Antibody substitutions against a bacterial peptidase C39 domain

This site on a bacterial peptidase C39 domain-containing protein mixes aromatic side chains on strands with acidic and basic ones on nearby loops. A binder, here an antibody Fv, has to cover the rings while accommodating charges of both signs. All structures and binding outcomes described here come from computation, not measurement.

Target sequence: MNVTYIHEPTDLQCGQAVLAMVLGLPVAQVAEDLQNDRETDLKEMKSYLRAHGAWVSDVRVQVTEKSSLPPVCMLSLETPRCWHWSLYCDGTFYDPEHGVLDDFPDSARRYYWEIRL

Starting antibody: VH: QVQLQQSGPRLVRPSQTLSLTCAISGDLEDEPFVLFSWIRQSPSRGLEWLGRTDLYDPRRNDYAVSVKSRITVNPDTSRNQFTLQLNSVTPEDTALYYCARTRIFHGRVPHFLFDYWGQGTLVTVSS VL: QSALTQPASVSGSPGQSITISCTGTSSDVGGYEYVNWYQQHPDKAPKVLLYEVNKRASGVSSRFSGSKSGNTASLTISGLQAEDQADYHCSSYTGDELAVFGGGTKLTVL

Here is the predicted structure of the unmutated complex.
Amino acid sequence: MNVTYIHEPTDLQCGQAVLAMVLGLPVAQVAEDLQNDRETDLKEMKSYLRAHGAWVSDVRVQVTEKSSLPPVCMLSLETPRCWHWSLYCDGTFYDPEHGVLDDFPDSARRYYWEIRL
Amino acid sequence: QVQLQQSGPRLVRPSQTLSLTCAISGDLEDEPFVLFSWIRQSPSRGLEWLGRTDLYDPRRNDYAVSVKSRITVNPDTSRNQFTLQLNSVTPEDTALYYCARTRIFHGRVPHFLFDYWGQGTLVTVSS
Amino acid sequence: QSALTQPASVSGSPGQSITISCTGTSSDVGGYEYVNWYQQHPDKAPKVLLYEVNKRASGVSSRFSGSKSGNTASLTISGLQAEDQADYHCSSYTGDELAVFGGGTKLTVL
């Protein structure tokens, strides 16, 4: 899967940015479809992906090591500022706030859900 | 859906410790952010948030300023429950006590939405 | 005392619209978009109606709507029904990660 990086348009829209990157959609389209241009929760994230034909795992998996990640997953990260949505794809983190990274953003607890398109 | 079932004594003497338990049931597997609060209700003060625990990291607990010196909220993941301990109670602590799930959204800051509530426990503090 | 001010009571007839106010300060209601509303029937726990000012919780009728202007949030109930008779509570985030509540409003449907 090829990801075109999308920076979150506001500091509230990490969820919409992750969905947009996974599905190749504009962030504004995602926000309009969700009827939500602010903070997102897990139910919205999973439902939107599934409605667009993605398979998303049911149960969270706690992770500490990059090597344990599946090829594509969405991440929930406990950052110093907030709980944050991020995207991992084939060795690269596409983080809506911090950019394209080789490792996890600074975070204490980390969870993922596998995604298959 | 989550269900919260409360238990604990209904009468506590002044200067003693009020202790309540909230048992959690239902599907929690999809929630990475298991936060729970204690809230009380009295005719004179209405609803009052007391404290919050992170079920998986109690070092991140947070308490209302009004009770911070007397309160402890402890998770017990092995029993899927959490407790309230309020020390040195007075008659002003007489209230209907609720436990509630605190829903978290991803984004700027966590904020408090209490989306599932226990049935309530009326606790009277009296000699 | 409650950190947020609500009227003690409001009344209306079936079919009318009513509005319940929740007034705070620039440090809570005025400073954030994190005002919630809860409905509480007699002898029952509160139930979420609205969150983040104007978002409806799952299963909540579109007759319930919310707004905010300055330091005052409002809950509007249109097409008032007998089952809407309850206590209504607002809450707000305060920036210190605490939740503060209004004193509650008893709605009577005549």
């Amino acid at each position: 899967m090829n990801v075109t990086y999308i920076h979150e348009p506001t500091d509230l829209q990490c969820g919409q940015a992750v969905l947009a990157m996974v599905l190749g959609l504009p962030v504004a389209q995602v926000a309009e479809d969700l009827q939500n241009d602010r903070e997102t929760d897990l139910k919205e994230m999973k439902s939107y992906l599934r409605a667009h034909g993605a398979w998303v795992s049911d149960v969270r998996v706690q992770v500490t090591e990059k090597s344990s990640l599946p090829p594509v997953c969405m991440l929930s990260l406990e950052t110093p500022r907030c709980w944050h949505w991020s995207l991992y794809c084939d060795g690269t983190f596409y983080d809506p706030e911090h950019g394209v990274l080789d490792d996890f953003p600074d975070s204490a607890r980390r969870y993922y859900w596998e995604i298959r398109l | 859906q989550v269900q919260l079932q409360q238990s604990g004594p209904r009468l506590v003497r002044p200067s003693q410790t009020l202790s309540l338990t909230c048992a959690i049931s239902g599907d929690l597997e999809d929630e990475p952010f298991v936060l729970f609060s204690w809230i009380r209700q009295s005719p004179s003060r209405g609803l009052e948030w007391l404290g919050r625990t992170d079920l998986y990291d109690p070092r991140r607990n947070d308490y209302a300023v009004s009770v911070k010196s007397r309160i402890t909220v402890n998770p017990d993941t092995s029993r899927n429950q959490f407790t309230l301990q309020l020390n040195s109670v007075t008659p002003e602590d007489t209230a209907l006590y609720y436990c509630a799930r605190t829903r978290i959204f991803h984004g700027r800051v966590p904020h408090f939405l209490f989306d599932y509530w226990g049935q309530g426990t009326l606790v009277t503090v009296s000699s | 005392q409650s950190a947020l001010t609500q009227p003690a009571s409001v009344s209306g007839s079936p079919g009318q619209s009513i509005t319940i106010s929740c007034t705070g300060t620039s440090s809570d209601v005025g400073g954030y978009e994190y005002v919630n509303w809860y409905q509480q029937h007699p002898d029952k726990a509160p139930k979420v109606l609205l969150y983040e000012v104007n978002k409806r919780a799952s299963g909540v009728s579109s007759r319930f709507s919310g707004s905010k202007s300055g330091n005052t949030a409002s809950l509007t109930i249109s097409g008032l029904q007998a089952e809407d008779q309850a206590d209504y509570h607002c809450s707000s985030y305060t920036g210190d990660e605490l939740a503060v509540f209004g004193g509650g409003t008893k709605l009577t449907v005549l």

Antibody residues are marked heavy or light, and unmarked residues belong to the target. Numbering runs sequentially along each chain. Each mutant is made from and compared with the reference, the best design so far.

Q: Does heavy G107L sacrifice binding strength?

A: Yes, predicted strength falls. This CDR-H3 glycine forms a backbone-to-backbone hydrogen bond with W83. So close an approach may leave little room for leucine, but the mutant cannot be placed reliably enough to tell.

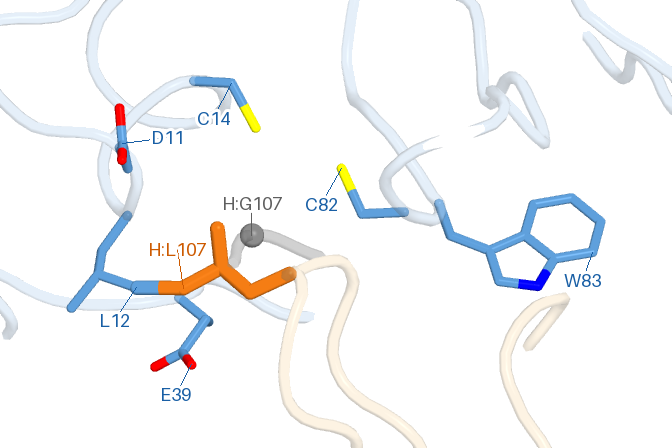
Heavy G107L near C82 and W83, with the old residue gray, the new one orange and target residues blue. The close-ups each come from a single predicted structure, whose polar contacts are dashed; the text goes by what most predictions agree on, which may be fewer bonds.

Q: Is binding lower or higher after heavy G107P?

A: Far lower, by prediction, and again the pose is uncertain. Proline restricts the backbone and lacks an amide hydrogen, either of which could disrupt the pairing with W83.

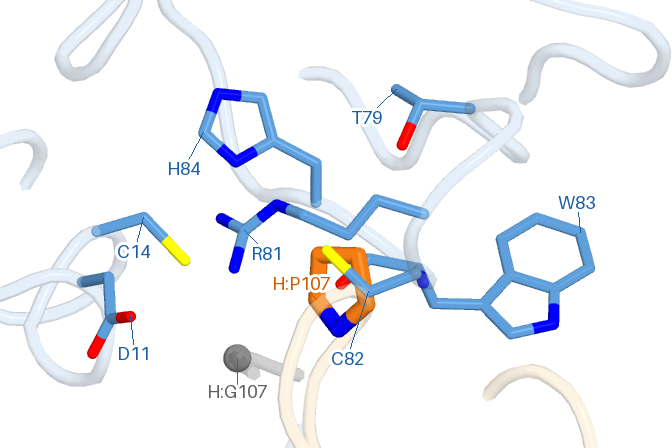
Heavy G107P, overlaid on the earlier pose, near R81, C82 and W83.

Q: Imagine the reference with heavy Y56E + light K55R. How would its affinity compare?

A: Predicted affinity is higher, and this becomes the reference. In CDR-H2, the tyrosine only grazes R60 and R109, whereas glutamate forms a salt bridge with R60 and a hydrogen bond to Y111. In CDR-L2, arginine gives up lysine's hydrogen bond to N36, but lies against R38, bonds to the E39 backbone and pairs with E44. This mutant alone cannot divide the credit.

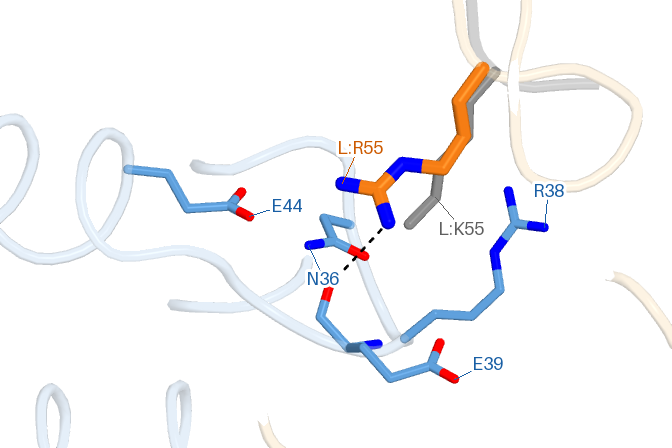
Light K55R with N36, R38, E39 and E44.

Q: Does reverting with heavy E56Y sacrifice strength?

A: No, modelled strength is preserved, although the R60 salt bridge and Y111 hydrogen bond disappear. Light K55R therefore probably supplies most of the preceding gain. The reference keeps the glutamate.

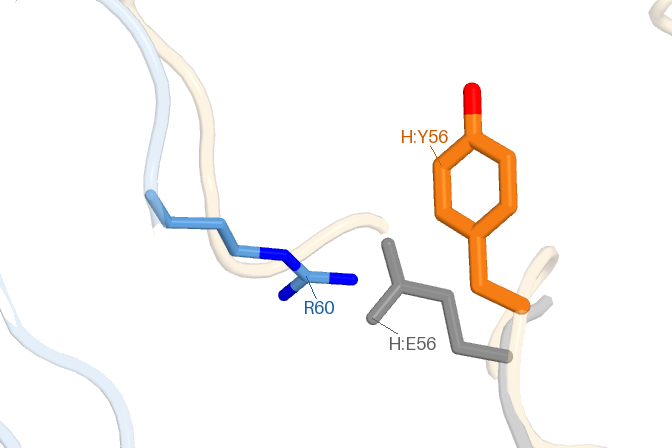
Heavy E56Y beside R60, with the old binder overlaid on the new pose.

Q: Is binding lower or higher after heavy P32D?

A: Neither; the prediction is essentially the same. This CDR-H1 proline rests on L42 and W113. Aspartate keeps L42 and trades W113 for packing and a backbone hydrogen bond with R60, apparently an even exchange. Proline stays.

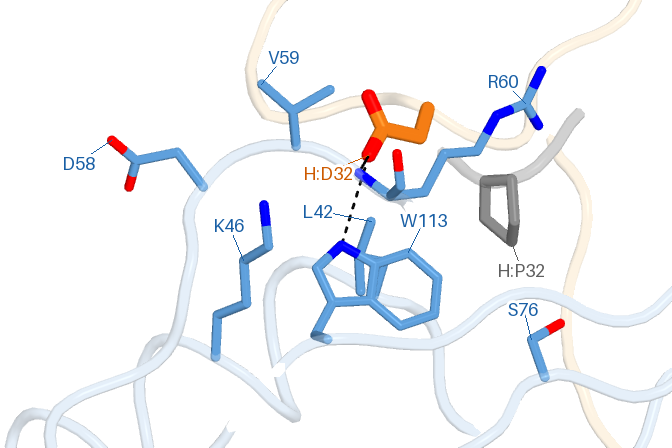
Heavy P32D near L42, R60 and W113.

Q: How would a version differing only by heavy F33P compare?

A: Its computed affinity is far higher, making it the reference. Phenylalanine merely brushes R60, while proline sits against W83. Nearby, heavy D30 gains contacts with V59 and R60, including a hydrogen bond to the R60 backbone. A second consecutive proline may hold CDR-H1 in a shape that suits this surface.

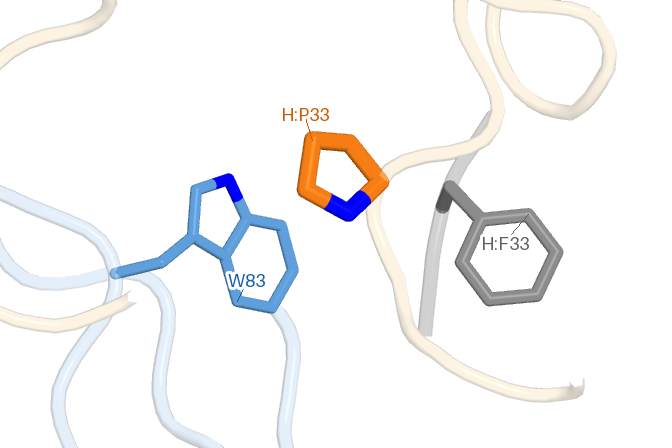
Heavy F33P beside W83.

Q: Does heavy P32L + heavy H106W sacrifice strength?

A: Yes, expected strength drops. Leucine loses proline's packing against W83, Y111 and W113, and heavy D30 lets go of V59 and R60. In CDR-H3, tryptophan retains histidine's hydrogen bond to S76 and its contacts with W83, H84 and W85, adding D41 but losing a backbone bond to T40. Either substitution could be responsible.

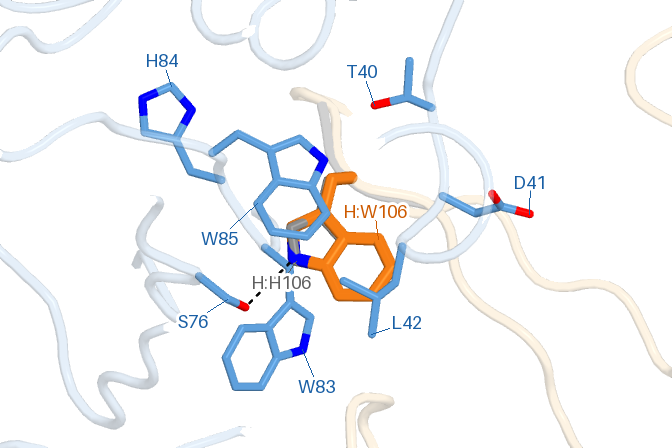
Heavy H106W among S76, W83, H84 and W85.

Q: Is binding lower or higher after heavy P32Y?

A: Lower, as modelled. Tyrosine keeps Y111 and W113 but exchanges W83 for R60, and heavy D30 leaves V59 and R60 for K46. The larger ring seems to disturb the loop's fit.

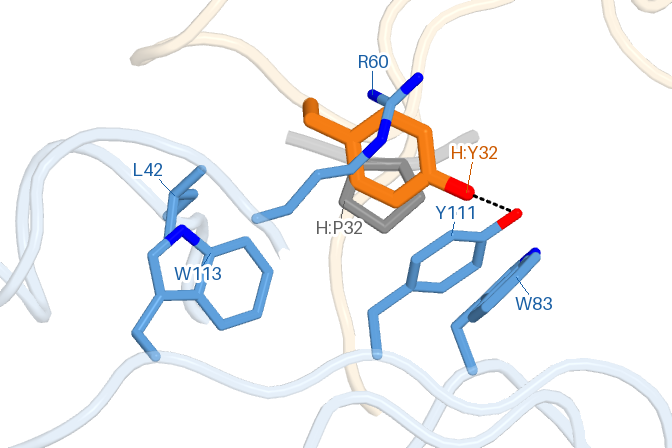
Heavy P32Y near R60, Y111 and W113, with the old binder overlaid on the new pose.

Q: Suppose the only change is heavy R108S. How would affinity compare?

A: It is predicted to be higher, and this mutant becomes the reference. The CDR-H3 arginine leans on L12, while serine touches and hydrogen-bonds to E39, which also gains a bond from heavy H111. A small hydroxyl side chain may let the loop gather around this carboxylate, outweighing the lost backbone bond between heavy H106 and T40.

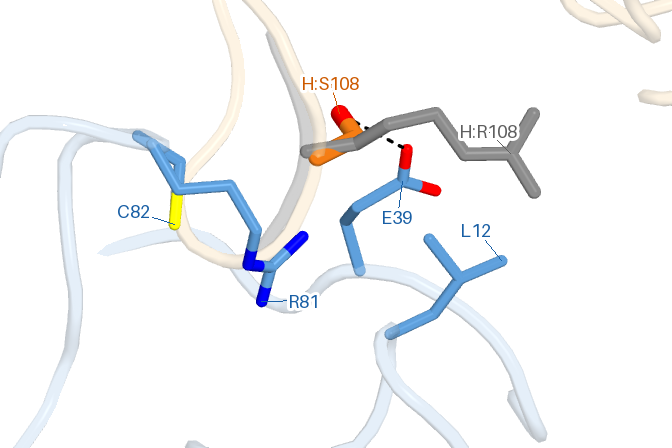
Heavy R108S near L12, E39 and R81.

Q: Does heavy D30G + heavy S108R cost binding strength?

A: Yes, computed strength declines. Glycine keeps a backbone hydrogen bond with R60 but loses aspartate's packing and salt bridge there. Arginine pairs with D11, yet sits near the positive R81, and the bonds from heavy S108 and heavy H111 to E39 vanish. Both substitutions may contribute.

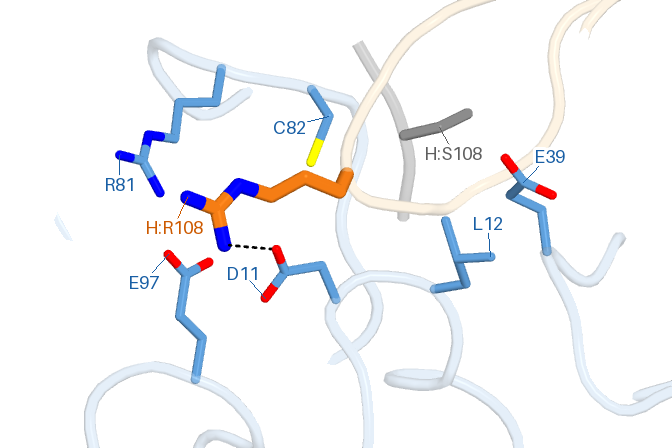
Heavy S108R near D11, E39 and R81.

Q: Is binding lower or higher after heavy P33F?

A: Lower, by prediction. Phenylalanine reaches R60, S76 and Y111 as well as W83, but heavy D30 loses its hold on R60. The loop's arrangement appears to matter more than the ring's extra contacts.

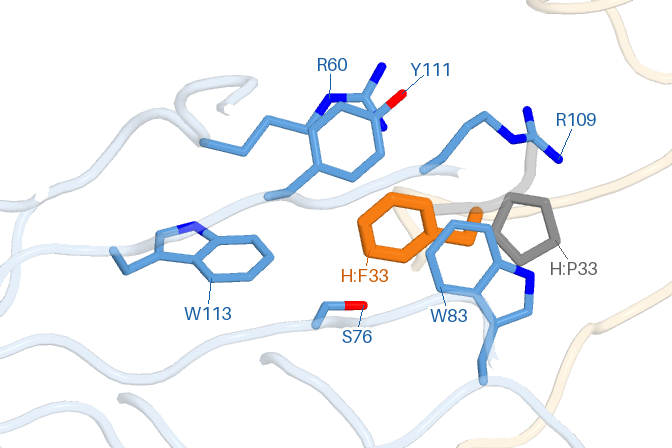
Heavy P33F among R60, S76, W83 and Y111.

Q: Imagine the reference with heavy I104V. How would its affinity compare?

A: Expected affinity is roughly unchanged. Isoleucine in CDR-H3 lies against W83, which the shorter valine hardly reaches, so that contact seems to contribute little. Isoleucine stays.

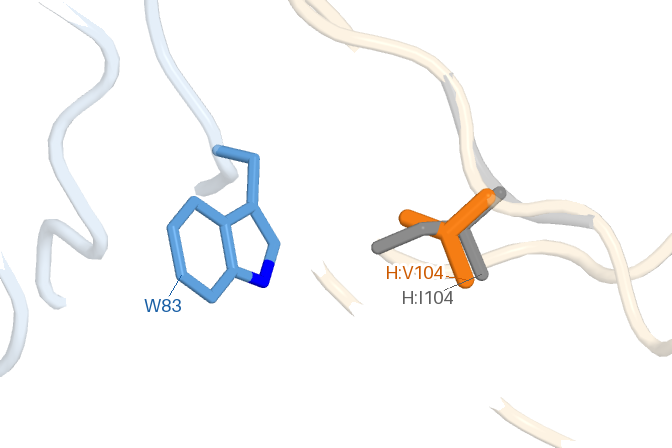
Heavy I104V beside W83.

Q: Does heavy D54R sacrifice strength?

A: Yes, the predicted loss is large. This CDR-H2 aspartate forms a salt bridge with R109. Reversing its charge plausibly turns attraction into repulsion, though the mutant has no dependable pose to confirm it.

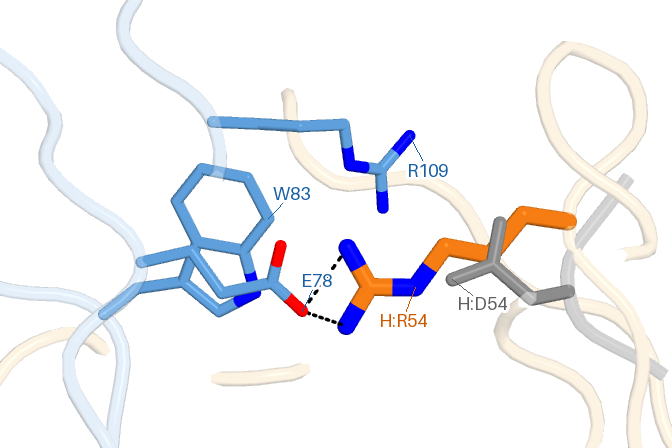
Heavy D54R near E78, W83 and R109.

Q: Is binding lower or higher after heavy G107E?

A: Modelled binding is lower. Glutamate preserves glycine's backbone bonds to R81 and W83, adds a salt bridge with R81, and fits against L12, C14, H84 and W85. It also approaches the acidic E8 and E97, and enclosing a negative charge there may cost more than the contacts repay.

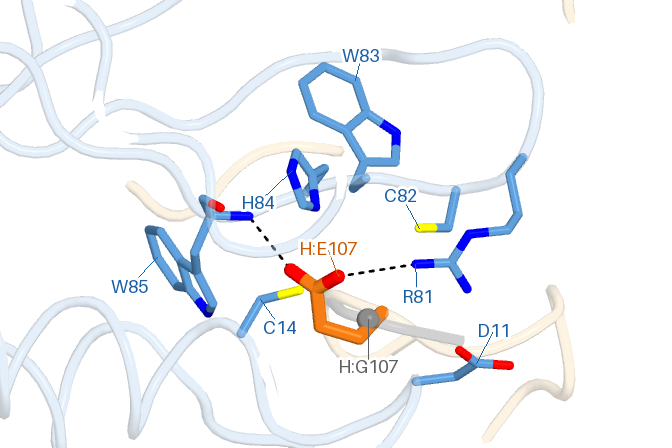
Heavy G107E among C14, R81, H84 and W85.

Q: How would a version carrying heavy E31F + heavy F105W compare?

A: Its computed affinity is lower. In CDR-H1, phenylalanine still meets D41, L42 and W85 but cannot make glutamate's hydrogen bond to the L42 backbone. In CDR-H3, tryptophan keeps E39 and adds D41. The lost bond, the added bulk or both could be at fault.

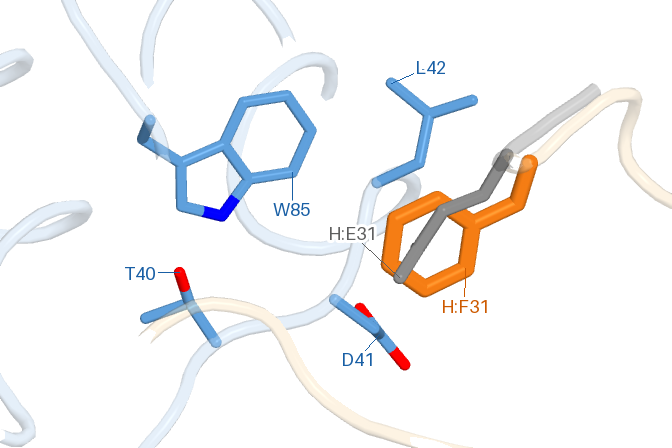
Heavy E31F near D41, L42 and W85.

Q: Does heavy P33L + heavy S108F sacrifice strength?

A: Yes, predicted strength falls sharply. Leucine still contacts W83, but heavy D30 again releases R60. Phenylalanine abandons serine's bond to E39 and settles against D11, L12 and R81. Both loops lose polar contacts, and their shares of the damage cannot be separated.

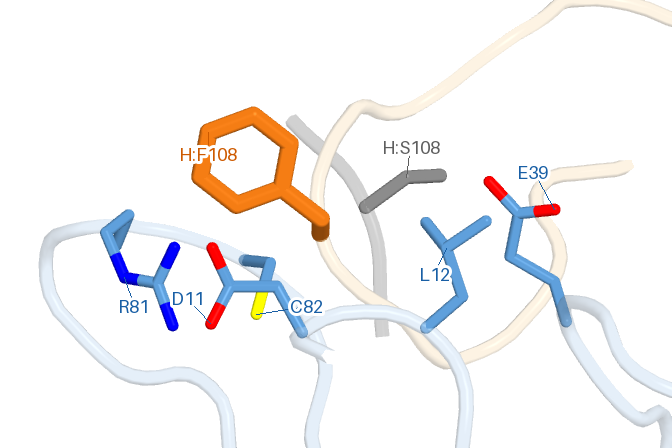
Heavy S108F near D11, L12, E39 and R81.

Q: Is binding lower or higher after heavy F105Y?

A: Lower, as computed. Tyrosine keeps phenylalanine's contact with E39 and adds D41, while heavy H106 regains its backbone bond to T40. These contacts do not explain the decline.

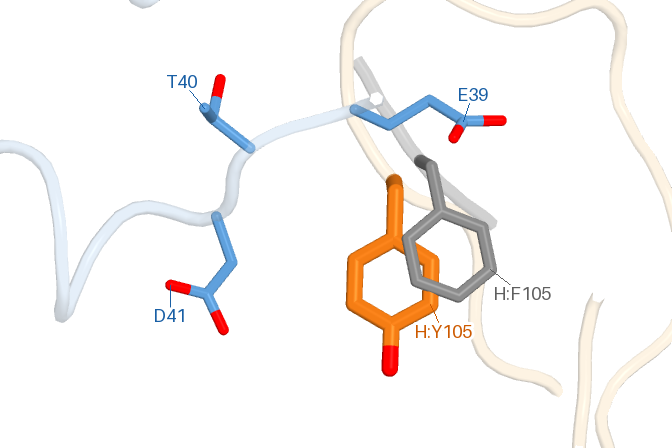
Heavy F105Y with E39, T40 and D41.

The best design overall carries heavy F33P + heavy Y56E + heavy R108S + light K55R, and is predicted to bind far better than the start.

Its sequence: VH: QVQLQQSGPRLVRPSQTLSLTCAISGDLEDEPPVLFSWIRQSPSRGLEWLGRTDLEDPRRNDYAVSVKSRITVNPDTSRNQFTLQLNSVTPEDTALYYCARTRIFHGSVPHFLFDYWGQGTLVTVSS VL: QSALTQPASVSGSPGQSITISCTGTSSDVGGYEYVNWYQQHPDKAPKVLLYEVNRRASGVSSRFSGSKSGNTASLTISGLQAEDQADYHCSSYTGDELAVFGGGTKLTVL

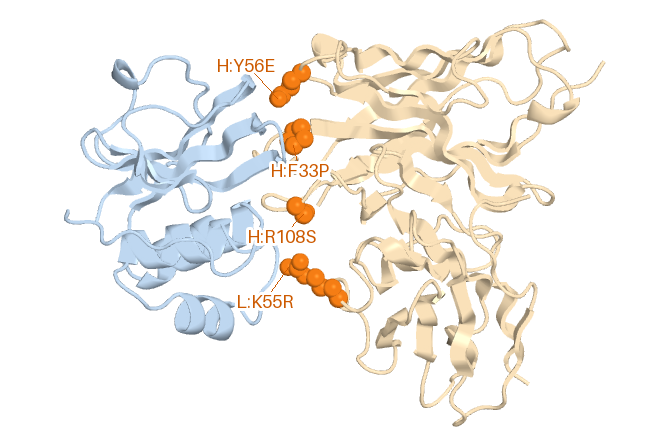
The final complex, with the target pale blue, the binder pale orange and side chains that differ from the start as orange spheres.

The predictions favor compact residues against the target's aromatic strands. Prolines at heavy 32 and 33 together cover W83, Y111 and W113, histidine at heavy 106 meets S76 and W83 through W85, and glycine at heavy 107 pairs with the W83 backbone. Around them, the favored polar partners are aspartate at heavy 30 for R60, glutamate at heavy 31 for the L42 backbone, aspartate at heavy 54 for R109, serine at heavy 108 for E39, and arginine at light 55 along R38 and E39. Heavy 56 accepts tyrosine, heavy 104 accepts valine, and heavy 32 accepts aspartate, at least beside heavy F33.

The predictions disfavor replacing heavy G107, reversing the charge at heavy 54, putting bulky side chains at heavy 32, 33 or 108, and exchanging heavy F105 for tyrosine, even where such substitutions add contacts.